# Side-chain changes in a minibinder against TsaE

The target was TsaE, a bacterial protein involved in making the tRNA modification threonylcarbamoyladenosine. Its site combined loops, a short stretch of strand and helical segments, with a mixture of charged and hydrophobic side chains.

Target sequence: MTHTVPPRPTGSSGPTTPTAPTATRQLVLADETATAALAARLAAALEPGMVLWLSGGLGAGKTTLVRGVLRALGHTGKVRSPTFTLLEPYNLVRFPVYHFDFYRFSSADEWRDAGFDEYFRGAGACLVEWPELAGPDLPRADLAIRLGFADDDAERTGDARIAQLDAFGDAGLRCLNAAAAAS

Starting binder, 91 residues: HRPTPEERAAFREFLREFRRQMRELFERIMRDGGDPRAFYRGFFEFERRQMRKFEAQFGEDNDELYDLLVEAYWERFDEFRAEFYRFRAAQ

Structure prediction before any mutation:
């Protein structure tokens, strides 16, 4: 039996080209406590079917952020990058969360070959590390988060990060507003 | 946690069986036509089963043995994935 999902309807005036973010924000994460607080705010705003992209170089804090989100959603076990496969499912009380890590992709089409498209069409939330390695057909994020290292922090432990957040559509905007509410 | 000599010996046996089962899985997938979904779902299920077995036998805190398991998995998976995609390209 083949798995097929009807195409989602597009809006009557929607363009066929990629759209600009609905909103953008930059947050300074002074240390891992700040990263955990961001994770808690993201977790509180996470909705079924939402897709979050997590970009940034090795050691930028992507998996640390995912761990914080999962803990805030009630997960009590270890959280590691999905190391054996490209996907780690979490069957949490409110809805499933799927943690993808595309670091090991050998080609841009691999996520589709793996059948991962069904998870993006489902009711679970998807947390995707290294989305840029999945090519242009990966479903666009509701919220894209790019983590980078803070400048000139030679006397700190190296925990400081900058998070750049791009929201797409209403769900992404709700998530971005929740993330930024820590003033 | 540092693994004890007893844990290291048990892990070597675990890894021998892990590699054997991994090859059997790949060979079965290829015999059944080399379907991409079967390849990835098969290895996804394999990884999850092996992780449960590993944690039951060595605990969640044995990061050194875990890192060795991960290294062994990707070494073989990369070989199987390369062979799999060569097969698909010839179709």
């Amino acid at each position: 039996m083949t798995h097929t999902v009807p195409p989602r309807p597009t809006g009557s005036s929607g363009p066929t080209t990629p759209t600009a973010p609905t909103a953008t924000r930059q947050l300074v994460l002074a240390d891992e406590t700040a990263t955990a607080a961001l994770a808690a705010r993201l977790a509180a705003a996470l909705e079924p079917g939402m897709v979050l992209w997590l970009s940034g170089g090795l050691g930028a804090g992507k998996t640390t952020l995912v761990r914080g989100v999962l803990r805030a959603l009630g997960h009590t076990g270890k959280v590691r990058s999905p190391t054996f496969t490209l996907l780690e499912p979490y069957n949490l009380v409110r809805f499933p969360v799927y943690h993808f890590d595309f670091y090991r992709f050998s080609s841009a089409d691999e996520w589709r070959d793996a059948g991962f498209d069904e998870y993006f069409r489902g009711a679970g939330a998807c947390l995707v590390e290294w989305p840029e390695l999945a090519g242009p057909d990966l479903p666009r994020a509701d919220l894209a988060i790019r983590l980078g290292f803070a400048d000139d922090d030679a006397e700190r432990t190296g925990d400081a990060r900058i998070a750049q957040l791009d929201a797409f559509g209403d769900a992404g905007l709700r998530c971005l507003n929740a993330a930024a509410a820590a003033s | 946690h540092r693994p004890t000599p007893e844990e290291r010996a048990a892990f070597r046996e675990f890894l021998r069986e892990f590699r054997r089962q991994m090859r059997e899985l790949f060979e079965r997938i290829m015999r059944d036509g080399g379907d991409p979904r079967a390849f990835y779902r098969g290895f996804f299920e394999f990884e999850r089963r092996q992780m449960r077995k590993f944690e039951a036998q060595f605990g969640e805190d044995n990061d050194e043995l875990y890192d060795l398991l991960v290294e062994a998995y990707w070494e073989r998976f990369d070989e199987f994935r390369a062979e799999f995609y060569r097969f698909r390209a010839a179709q």

All structures and changes in binding were predicted by computation, and none was measured in the laboratory. Each round altered the working design, meaning the best so far, and was compared with it.

## 1. D to G at position 63 and L to M at position 69

The prediction for this pair was that binding held steady, and neither change was kept. Binder D63 gave up its salt bridges to target K78 and R80, while M69 lacked the leucine's steady contact with target F84. These contacts appeared dispensable here.

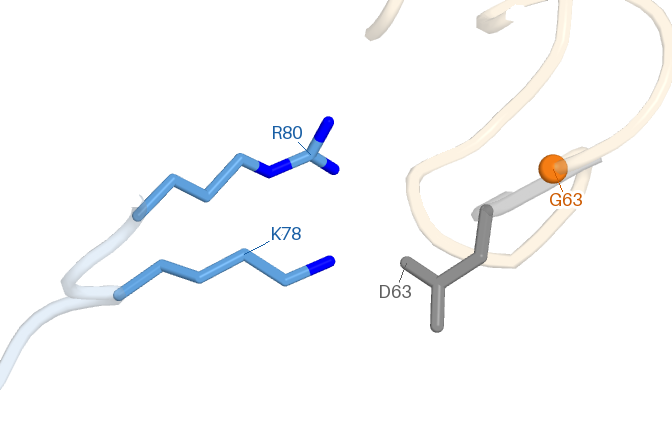
D (gray) to G (orange) at position 63, with target K78 and R80 in blue. Dashes in these pictures mark polar contacts in a single prediction; some don't hold up in repeat predictions, and the text doesn't count them.

## 2. Y to F at position 40 and Y to E at position 85

This variant was modelled as an improved binder and became the working design. Binder F40 still lay against target E110, D113 and A114, without the hydrogen bond to E110. Position 85 lost its hydrogen bond to target D113 and placed a like charge near E110. New packing elsewhere, against target D113, A114 and L86, may have outweighed these apparent costs, but neither change could be credited alone.

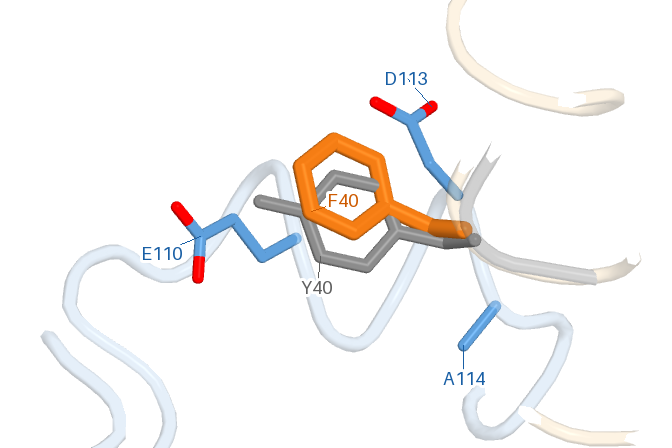
Y to F at position 40 beside target E110, D113 and A114, with the old binder overlaid on the new pose.

## 3. E to Q at position 55

With this change, the predicted complex seemed just as tightly bound, and E55 stayed. The glutamate had only grazed target R80, and the glutamine made no lasting contact, suggesting a peripheral position.

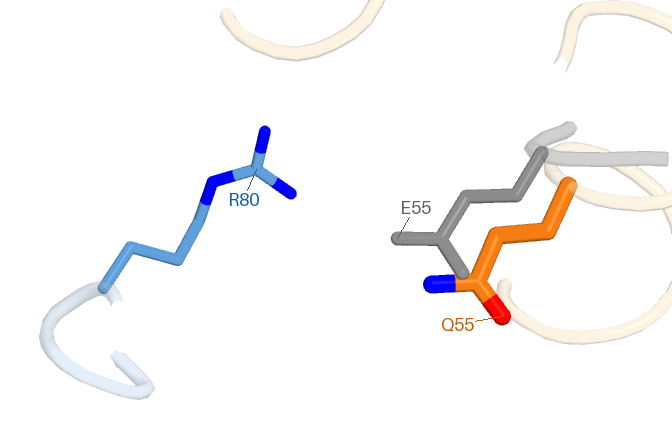
E to Q at position 55, with target R80.

## 4. V to A at position 70

Computed binding was about the same with alanine, which was not adopted. Both side chains touched target F84, so the extra bulk of valine seemed unnecessary.

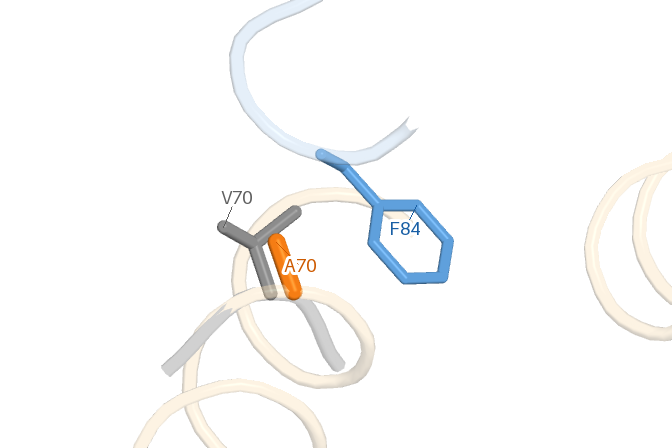
V to A at position 70, with target F84.

## 5. D to Q at position 78

The glutamine variant was predicted to be a severely compromised binder and was dropped. Binder D78 had made only marginal contact with target R104, yet the variant could not be placed confidently on the target. Attraction between the acid and that arginine may have mattered, but the contacts did not explain so large a loss.

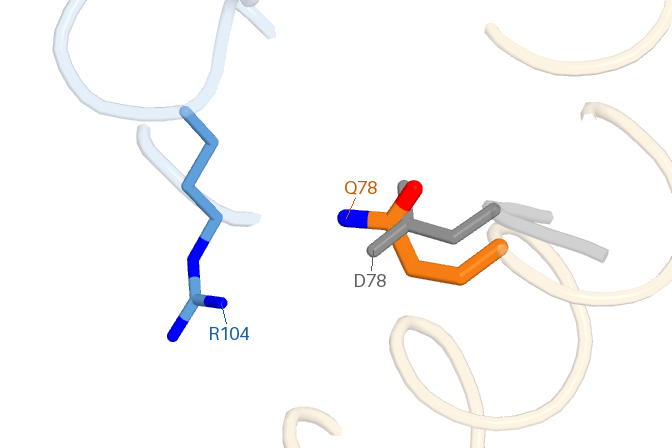
D to Q at position 78, with target R104.

## 6. R to L at position 48

With leucine here, the modelled complex seemed more loosely bound, so R48 remained. The arginine had hydrogen-bonded to the backbone of target L87 and rested against P89, whereas leucine touched only T85. Binder R81 also lost its bond to the backbone of target R104. The missing hydrogen bonds were a plausible cause.

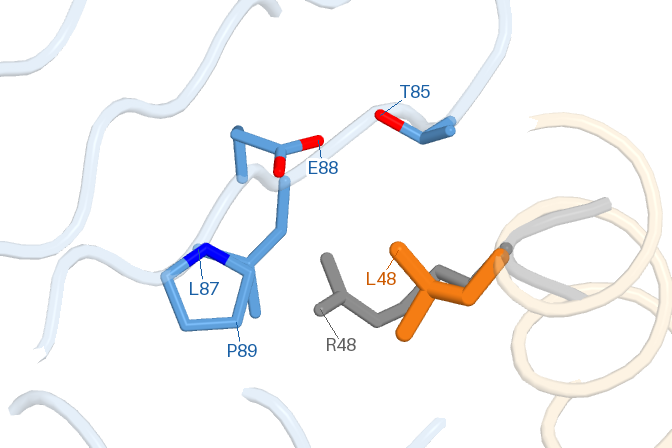
R to L at position 48 beside target T85, L87, E88 and P89, with the old binder overlaid on the new pose.

## 7. W to Y at position 74

Predicted binding deteriorated sharply with tyrosine, and the change was discarded. Binder W74 had donated a hydrogen bond to the backbone of target T83 while lying against L86 and R104. No reliable arrangement emerged for the variant, suggesting that the smaller ring was a poor substitute for the broad indole.

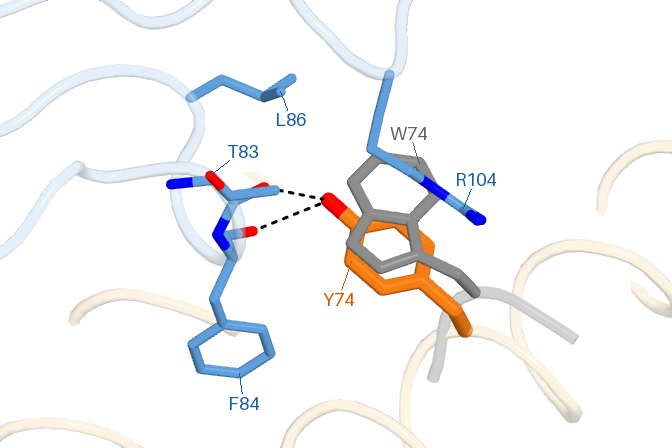
W to Y at position 74, with target T83, F84, L86 and R104.

## 8. E to W at position 47

This variant behaved in the calculation as a far poorer binder and was set aside. Binder E47 had fitted against target F84, T85 and L86 and hydrogen-bonded to the T85 backbone. With tryptophan the binder's placement became uncertain, perhaps because a large, rigid ring could not fit beside this loop.

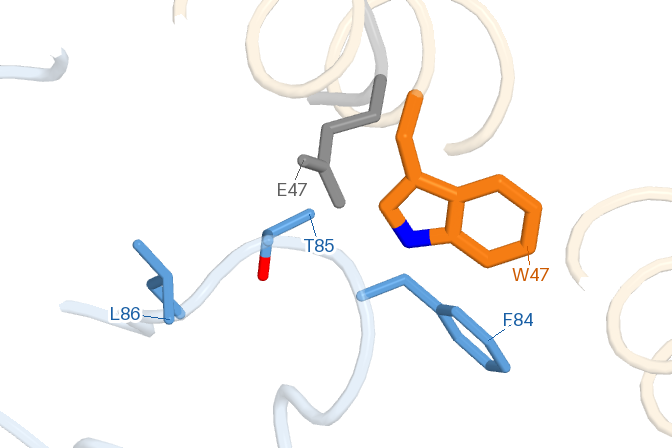
E to W at position 47, with target F84, T85 and L86.

## 9. R to H at position 81

With histidine, the predicted complex seemed much more loosely bound, and R81 was retained. The arginine had combined a hydrogen bond to the backbone of target R104 with a salt bridge to E110. Histidine, shorter and mostly uncharged, probably could not span these partners, although the variant gave no dependable structure to inspect.

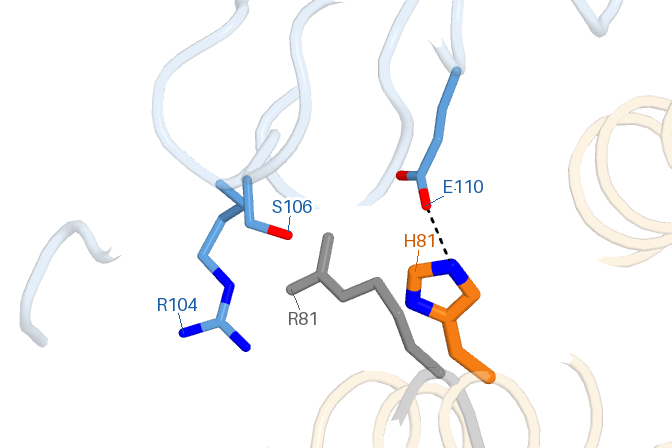
R to H at position 81, with target R104, S106 and E110.

## 10. Y to E at position 66

The computed result for glutamate was weaker binding, and it was not kept. Binder Y66 had leaned on target R80 and F84. E66 formed salt bridges with target K78 and R80 but left F84, and binder E60 and D63 lost their bonds to R80. The new charge pairs apparently did not make up for these losses.

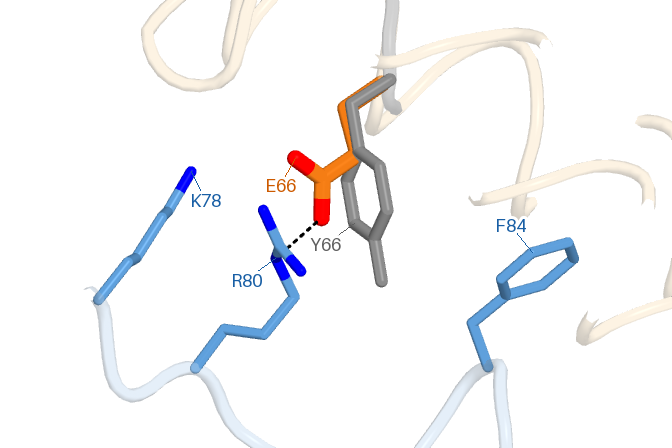
Y to E at position 66, with target K78, R80 and F84.

## 11. E to S at position 47

The serine variant was predicted to be a better binder and became the working design. Binder S47 kept contact with target F84 and T85, though it lost L86 and the backbone hydrogen bond. Binder F44 gained contact with target T85, and binder R48 lost its bond to the L87 backbone. The contacts alone did not explain the gain, but removing a negative charge from the neighborhood of target E88 may have helped.

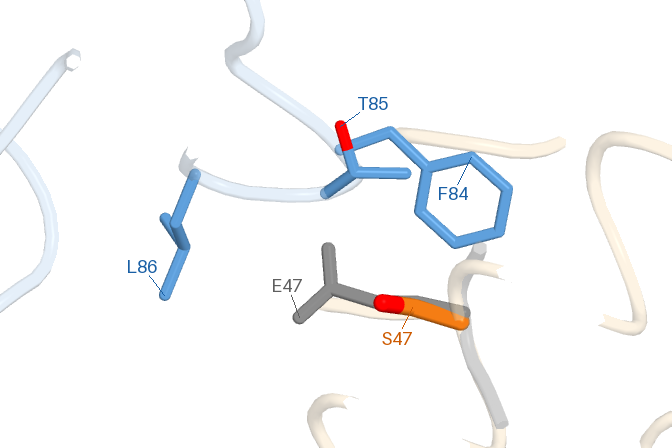
E to S at position 47, with target F84, T85 and L86.

## 12. M to K at position 51

With lysine, the modelled complex seemed more tightly bound, and the change was carried forward. Binder K51 preserved the methionine's packing against target F84 and T85 and added a salt bridge to E88. Its hydrocarbon stem probably stood in for methionine while its charged tip supplied the benefit.

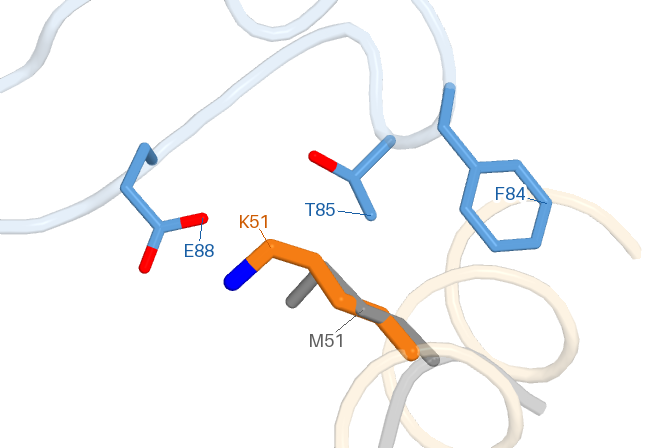
M to K at position 51, with target F84, T85 and E88.

## 13. R to L at position 48

This time predicted binding held steady with leucine, and the working design kept R48. Leucine maintained contact with target T85 but not P89. Unlike in round 6, the arginine had no bond to the target L87 backbone to lose, which may explain the milder outcome.

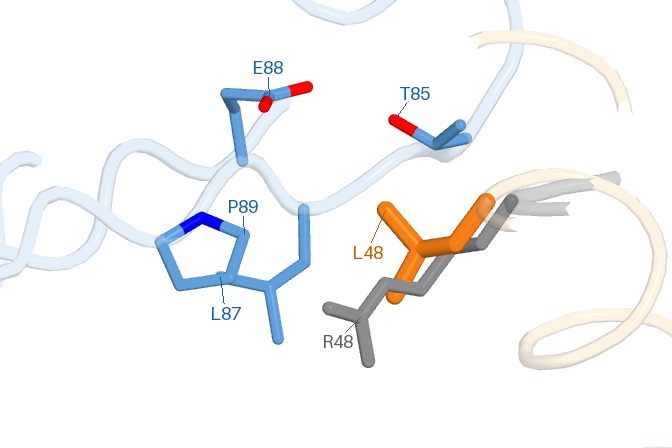
R to L at position 48, with target T85, L87, E88 and P89.

## 14. S to F at position 47

The phenylalanine variant was modelled as a badly compromised binder and was rejected. Binder F47 touched target T85 but not F84, and binder Q50 and K51 also lost F84. New contacts made by binder R37 and W74 did not compensate. As in round 8, an aromatic ring seemed to crowd this loop.

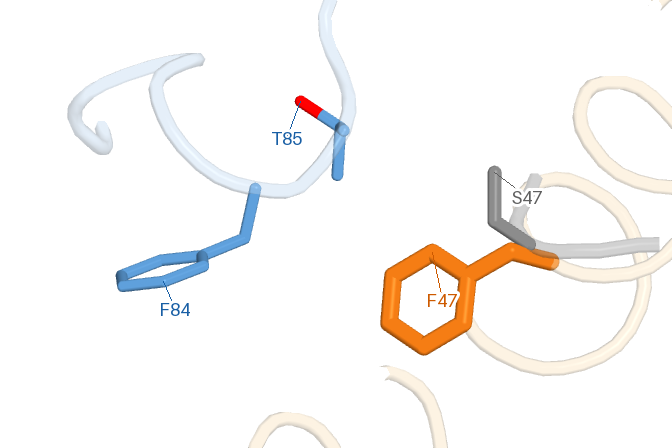
S to F at position 47, with target F84 and T85.

## 15. F to S at position 44 and W to Y at position 74

With both changes, the predicted complex seemed more loosely bound, and neither was adopted. Binder S44 still reached target F116 but lost L87. Binder Y74 kept the bond to the target T83 backbone and the contact with R104, but lost L86. Reduced packing against these leucines was a likely cost, although the changes could not be separated here. It was unclear why the loss was smaller than in round 7.

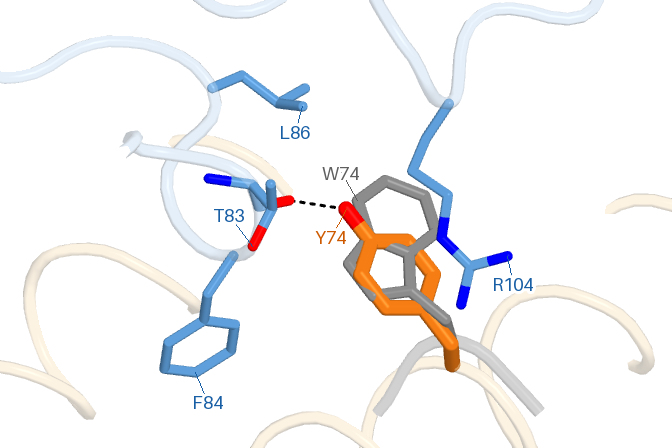
W to Y at position 74, with target T83, F84, L86 and R104.

## 16. R to Y at position 37 and K to R at position 51

Computed binding deteriorated for this pair, leaving the working design as it was. Binder Y37 still touched target D113, and binder R51 reproduced the lysine's contacts, including the salt bridge to target E88. Elsewhere, binder Q50 left target F84 and binder R41 gained a bond to the A114 backbone. These shifts neither explained the decline nor singled out one change.

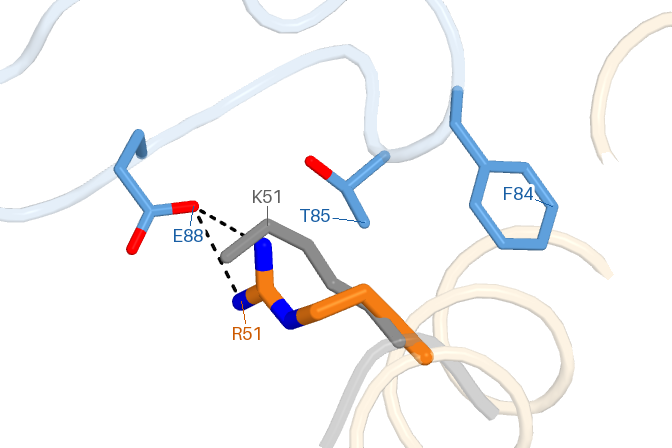
K to R at position 51, with target F84, T85 and E88.

## 17. S to R at position 47

The arginine variant was predicted to be an improved binder and became the working design. Binder R47 hydrogen-bonded to the backbone of target F84 and T85 and lay along both residues and L86. A flexible chain ending in hydrogen-bond donors could plausibly follow the loop where rigid rings could not, and without the negative charge of glutamate.

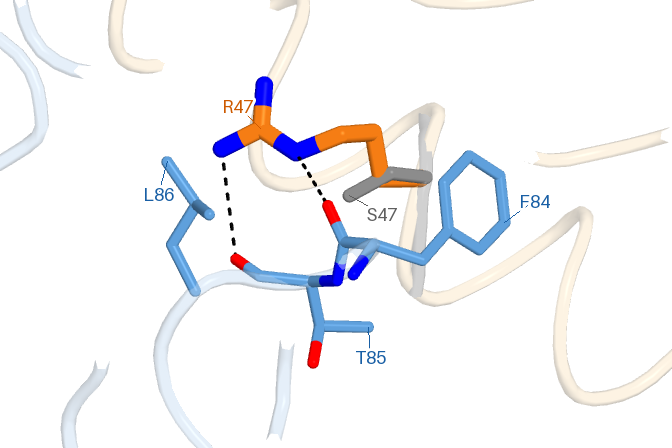
S to R at position 47, with target F84, T85 and L86.

## The final design and the target's preferences

The design from round 17 was the best overall, ranking far above the start with a confidently predicted interface. It differed from the start by F40, R47, K51 and E85.

Final sequence: HRPTPEERAAFREFLREFRRQMRELFERIMRDGGDPRAFFRGFFEFRRRQKRKFEAQFGEDNDELYDLLVEAYWERFDEFRAEFERFRAAQ

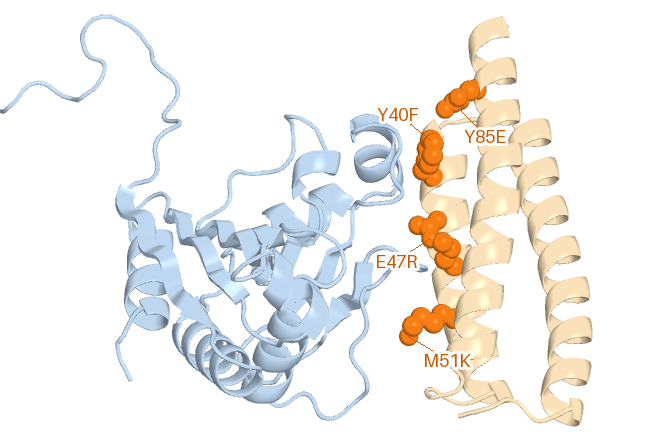
The whole final complex, with the target pale blue, the binder pale orange and the side chains that differ from the start as orange spheres.

The predictions favored a binder that gripped the target loop from T83 to L86 through both packing and backbone hydrogen bonds. Arginine served best at binder position 47, lysine at 51 paired with target E88, and tryptophan at 74 linked this loop to target R104. Binder R81, reaching the target R104 backbone and E110, was strongly preferred to histidine, as was binder D78 to glutamine, for less evident reasons.

Aromatic binder residues covered the flanks, with Y66 against target R80 and F84, F44 against L87 and F116, and F40 against E110, D113 and A114, although positions 40 and 44 were varied only in paired changes. Binder positions 55, 63, 69 and 70 tolerated the substitutions tried, while the value of R48 depended on its surroundings. The predictions argued against aromatic rings at binder position 47, smaller side chains at 74 and 81, and trading the ring at 66 for an acid.